Variants of an antibody Fv against a Brevibacillus gp18 domain protein

The target was a cyanophage baseplate Pam3 plug gp18 domain-containing protein from Brevibacillus. Its site combined largely nonpolar strand residues with neighbouring loops.

Target sequence: MATIILPIMPSMNQNFTCTLPVGSQNITLAFSLTYNTPGEYWYMSITDHETGKMLVDAIPLLPSEYPAANLLDSHSYLKIGKAVIVSLNGDNSMPTFDSLGKEHLVVWSDDIE

Starting antibody Fv: VH: EVQLVQSGAEVKKPGSSVKVSCKASGGFDEYDEFSWVRQAPGQGLEWMGAIATYTGYTNYAQKFQGRVTITADESTSTAYMELSSLRSEDTAVYYCARGTFIKYYLEYWGQGTLVTVSS VL: NFMLTQPHSVSESPGKTVTISCTRSSGKSISKNVQWYQQRPGSAPTTVIYEGDKRPSGVPDRFSGSIDSSSNSASLTISGLKTEDEADYYCQSHGDTRRIKIFGGGTKLTVL

In the starting design, the heavy chain (HC) covered target strand residues such as I5 and V86, and both it and the light chain (LC) reached the target loops bearing Y66 and L88. Antibody residues are labelled HC or LC and numbered sequentially along each chain, and unlabelled residues are the target's. All structures and binding outcomes here were computed predictions, and none was measured in an experiment. Each variant was made from the best design so far, called the working design, and compared with it.

Variant 1. The edit HC F101Q replaced a CDR-H3 ring that lay against target I5, V86, L88 and L105. The predicted outcome for binding was a decline, and the edit was dropped. The variant could not be placed reliably on the target, but a polar amide was probably a poor partner for this hydrocarbon patch.

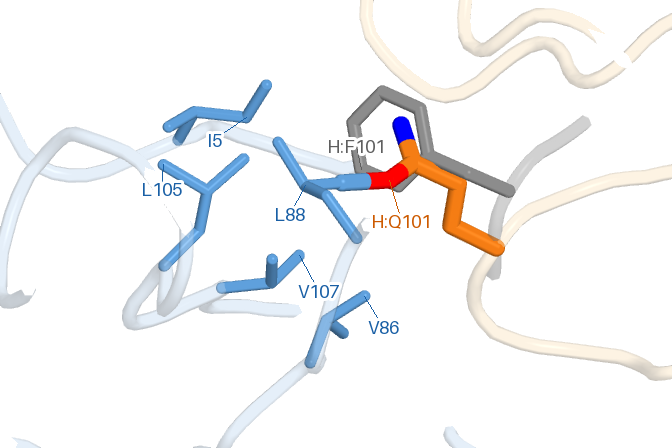
HC F101Q, with the old side chain in gray, the new one in orange, and target I5, V86, L88, L105 and V107 in blue. These views use one predicted model apiece and draw its polar contacts as dashes; only those that persist from model to model count as bonds in the text.

Variant 2. LC R99F changed a CDR-L3 arginine that rested along target L88, N89 and G90. By the model's reckoning, this variant was a weaker binder than the working design, so arginine stayed. The new contacts were uncertain. A flexible side chain with a polar tip may have suited this loop better than a rigid ring.

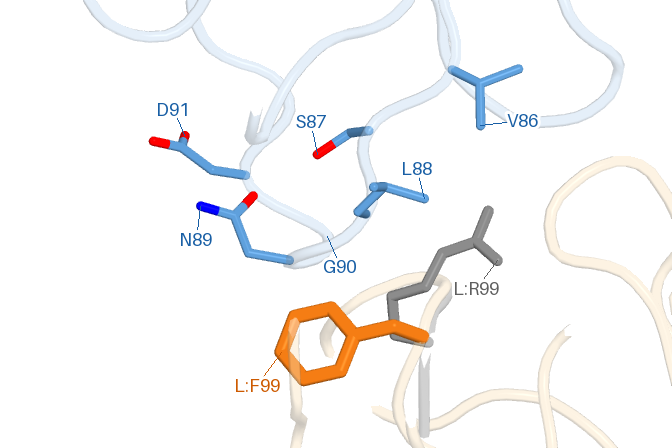
LC R99F beside the target stretch from V86 to D91.

Variant 3. HC Y104R put arginine in place of a CDR-H3 tyrosine that touched target Y66. Under this edit, the predicted affinity moved downward, and tyrosine was retained. No dependable arrangement of the complex emerged, although lost packing between the aromatic rings was a plausible cause.

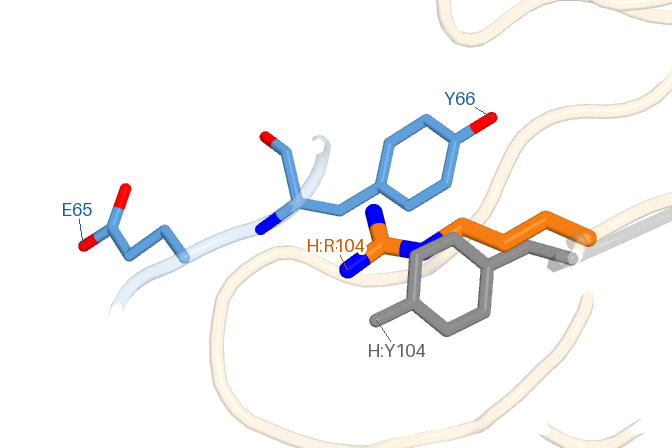
HC Y104R near target E65 and Y66.

Variant 4. HC F101V shortened the side chain that met target I5, V86, L88 and L105. When it was introduced, the modelled complex was tighter, and the variant became the working design. Valine touched only V86 and L88, but HC E30 gained a hydrogen bond to the I5 backbone, HC A52 met L88, and HC I102 met V86. Being compact and, unlike glutamine, nonpolar, valine may have matched the patch while letting its neighbours settle closer.

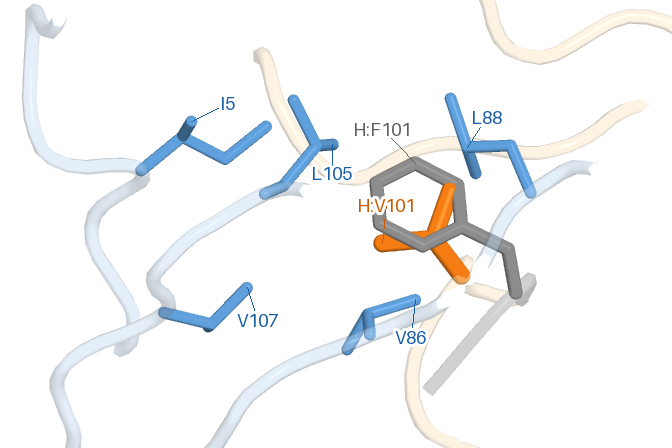
HC F101V with target I5, V86, L88, L105 and V107.

Variant 5. HC Y54R and LC N33S together replaced a CDR-H2 tyrosine on target I5 and a CDR-L1 asparagine on target Y66. The computed outcome for binding was a steep decline, and neither edit was kept. The structure was too uncertain to interpret. A charge beside nonpolar I5 or reduced contact with Y66 could have been responsible, but the effects could not be separated.

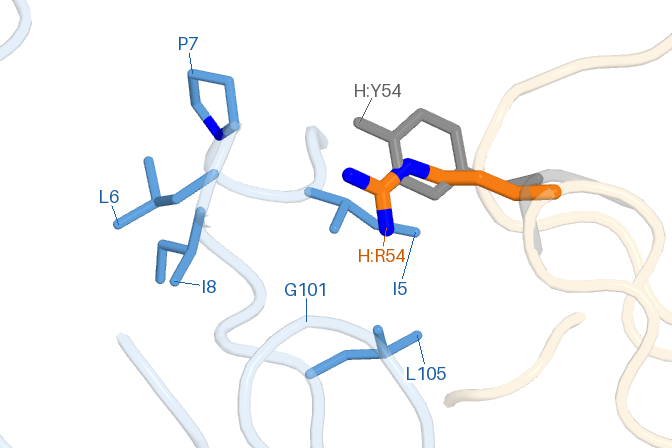
HC Y54R near target I5, P7, G101 and L105.

Variant 6. HC Y31D exchanged a CDR-H1 tyrosine that leaned on target T3. The model rated this variant a stronger binder than the working design, and the edit was carried forward. Aspartate formed a hydrogen bond to T3, suggesting that a short acceptor suited the small, polar threonine better than a bulky ring did.

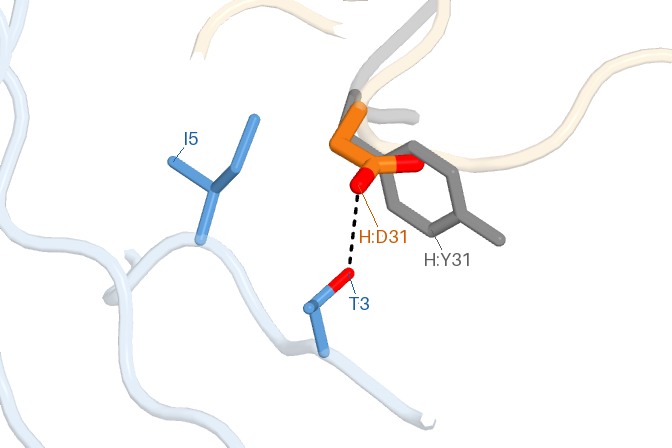
HC Y31D with target T3 and I5.

Variant 7. HC E30F removed a CDR-H1 glutamate that touched target I5 and hydrogen-bonded to its backbone. Under this edit, the expected affinity moved sharply downward, so glutamate remained. No trustworthy structure resulted, but the phenylalanine side chain could not have supplied that hydrogen bond, which likely contributed.

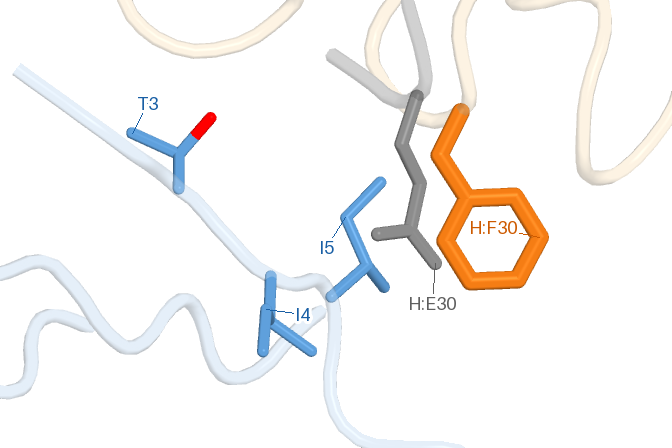
HC E30F beside target T3, I4 and I5.

Variant 8. HC E30W substituted tryptophan for the same glutamate on target I5. With it in place, the predicted complex was much weaker, and the edit was discarded. The contacts were again unresolved. Both results suggested that a large aromatic group could not stand in for a flexible acceptor beside this strand.

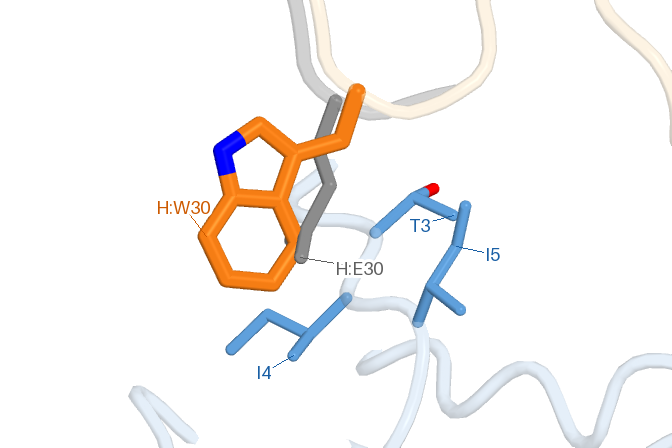
HC E30W beside target T3, I4 and I5.

Variant 9. HC A52F enlarged a CDR-H2 alanine that only grazed target L88. The predicted outcome for binding was essentially no change, and alanine stayed. The ring reached I5, L88 and L105, but HC T55 and HC V101 lost contact with L88, and HC I102 with V86. The gains and losses seemed to cancel.

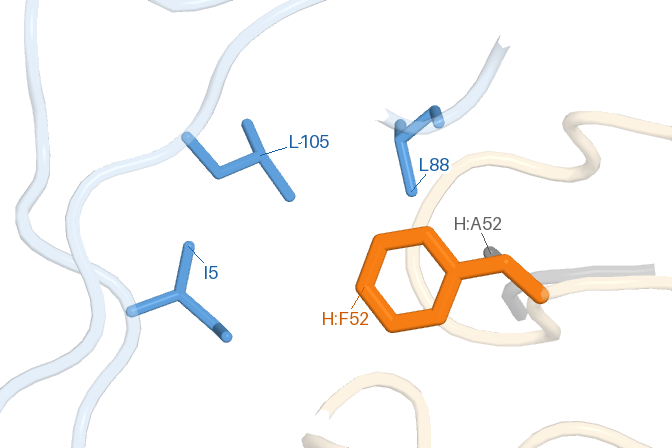
HC A52F with target I5, L88 and L105.

Variant 10. LC R98P replaced a CDR-L3 arginine that by then lay against target E65 and Y66. By the model's reckoning, the variant was about as good a binder as the working design, and it was not adopted. Proline just brushed Y66. LC S31 picked up Y66 and LC R99 picked up S87, perhaps offsetting the withdrawal of HC V101 and HC I102 from V86.

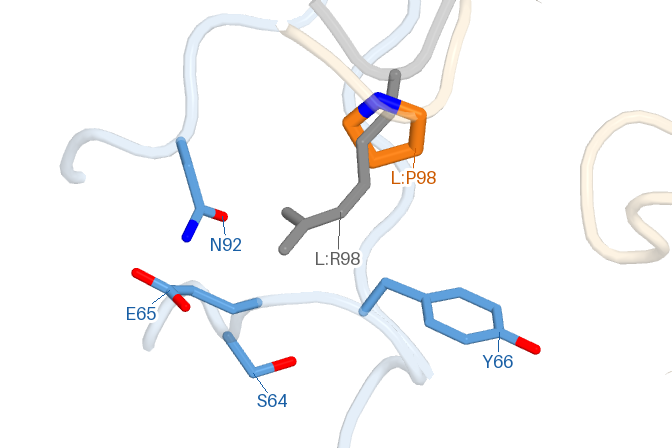
LC R98P near target S64, E65, Y66 and N92.

Variant 11. LC T97N altered a CDR-L3 threonine that sat against target G90. Under this edit, the computed affinity moved upward, and asparagine entered the working design. It hydrogen-bonded to the N89 backbone, while LC R99 gained contact with G90. The amide probably reached a backbone group that the shorter threonine could not.

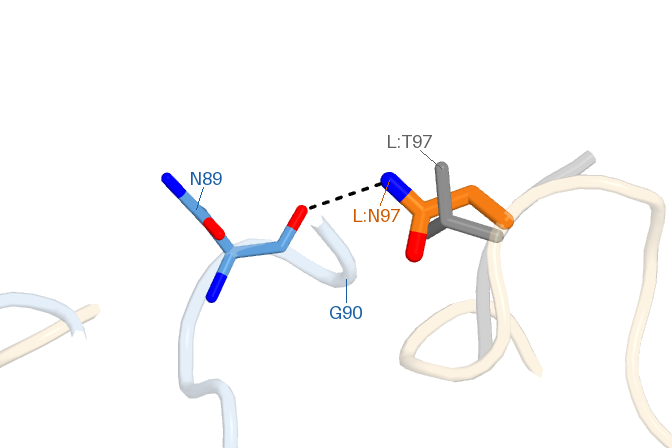
LC T97N with target N89 and G90.

Variant 12. HC A52W and LC R99L changed both the alanine at the edge of target L88 and the arginine along L88, N89 and G90. When they were introduced, the modelled complex was far weaker, and both were rejected. Tryptophan met I5, L88 and L105, while leucine kept only G90. New contacts formed elsewhere with P67 and G90, but HC E30, HC T55 and HC Y57 lost their packing against I5, L88 and N89, respectively. Crowding by tryptophan, loss of arginine or both may have shifted the interface.

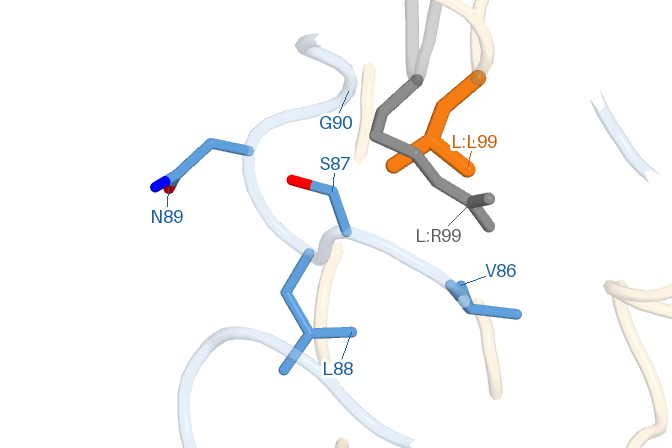
LC R99L beside the target stretch from V86 to G90.

Variant 13. HC Y54N swapped the tyrosine on target I5 for a small amide. The expected outcome for binding was little or no change, so tyrosine was retained. Asparagine still touched I5, implying that this contact did not require a ring.

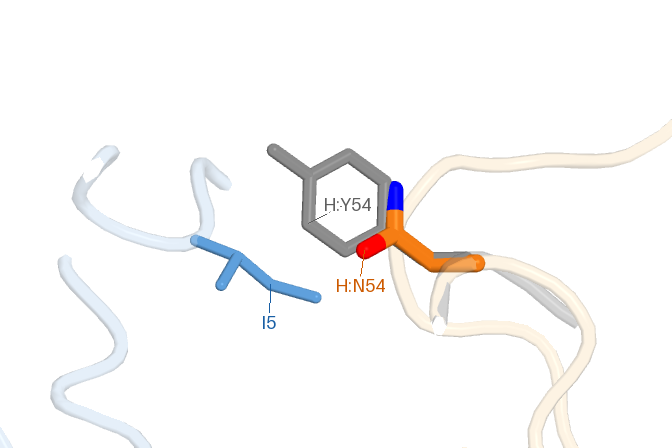
HC Y54N with target I5.

Variant 14. HC Y104F removed the hydroxyl from the tyrosine against target Y66. The model judged the variant roughly as good a binder as the working design, which stayed as it was. Phenylalanine preserved the contact. Set beside the arginine result, this pointed to the ring as the useful part.

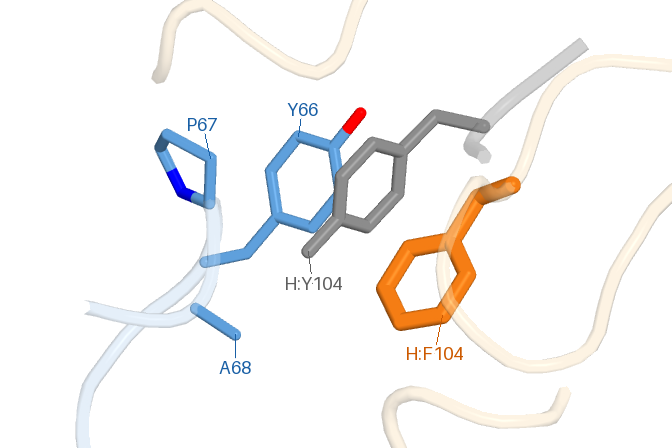
HC Y104F near target Y66, P67 and A68.

Variant 15. HC T55V and LC R98L replaced a CDR-H2 threonine on target L88 and an arginine that now only skimmed E65 and Y66. Under these edits, the predicted affinity moved upward, and both were kept. Valine lightly touched L88, G101, K102 and L105, and leucine settled against Y66. HC A52 closed on L88, while LC N97 traded its N89 hydrogen bond for contact with G90. Better nonpolar packing was a plausible reason, though neither edit could be credited alone.

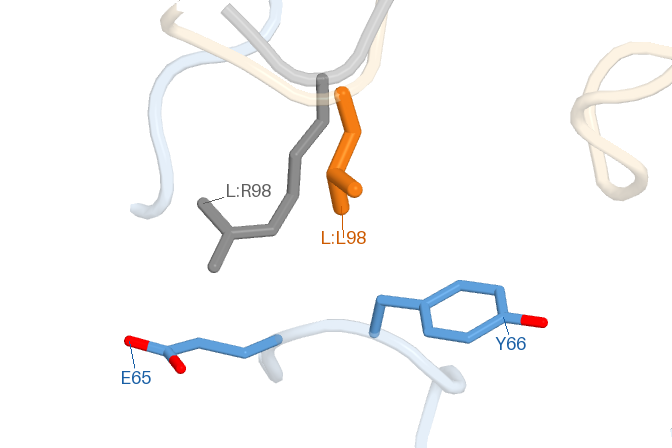
LC R98L with target E65 and Y66.

Variant 16. HC Y54V put a short, branched side chain in place of the tyrosine on target I5. When it was introduced, the modelled complex was about as tight as before, and the edit was left out. Valine made only glancing contact with I5 and L105, and HC I102 reached M1. As with asparagine, bulk at this position appeared dispensable.

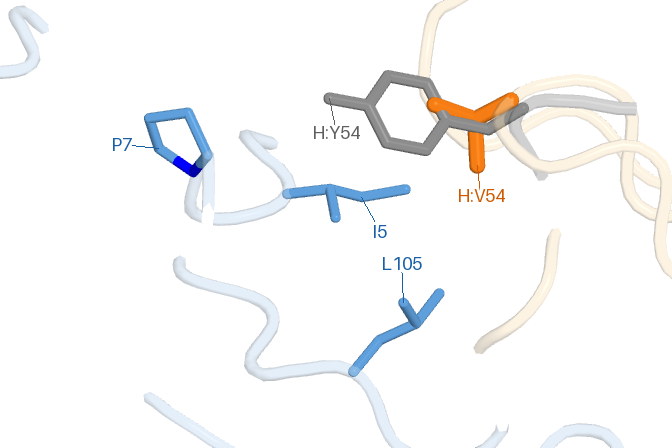
HC Y54V near target I5, P7 and L105.

The best design overall was variant 15, which carried HC Y31D, HC T55V, HC F101V, LC T97N and LC R98L. It was predicted to bind far better than the starting design, and its interface was modelled with confidence.

Final sequence: VH: EVQLVQSGAEVKKPGSSVKVSCKASGGFDEDDEFSWVRQAPGQGLEWMGAIATYVGYTNYAQKFQGRVTITADESTSTAYMELSSLRSEDTAVYYCARGTVIKYYLEYWGQGTLVTVSS VL: NFMLTQPHSVSESPGKTVTISCTRSSGKSISKNVQWYQQRPGSAPTTVIYEGDKRPSGVPDRFSGSIDSSSNSASLTISGLKTEDEADYYCQSHGDNLRIKIFGGGTKLTVL

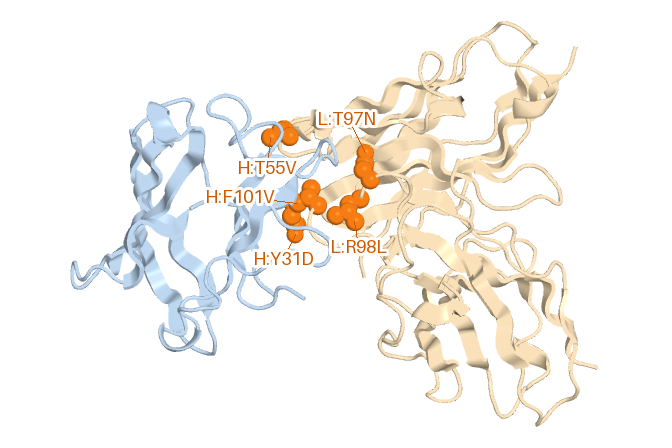
The whole final complex, with the target in pale blue, the binder in pale orange, and side chains that differ from the start as orange spheres.

Over the target's V86 and L88 patch, the predictions favored compact nonpolar packing. At HC 101, valine outranked phenylalanine, which outranked glutamine. HC I102, HC A52 and HC Y57 added packing, and HC N59 hydrogen-bonded to the L88 backbone. Target Y66 was best served by an aromatic ring at HC 104, with LC N33 and LC L98 alongside.

Around these patches, the predictions favored polar side chains: glutamate at HC 30 by I5, aspartate at HC 31 by T3, and asparagine at LC 97 and arginine at LC 99 along the L88 to G90 loop. The hydrogen bonds seen earlier for the first three were absent from the final model, so they may not fully explain those preferences. That model also placed HC K103 against M1 and LC K54 in a salt bridge with E113, though no variant tested either.

The predictions argued against aromatics at HC 30, phenylalanine at LC 99, glutamine at HC 101 and arginine at HC 104, and against pairing HC Y54R with LC N33S or HC A52W with LC R99L. Extra bulk at HC 52 brought no predicted benefit, apparently because its new contacts came at its neighbours' expense.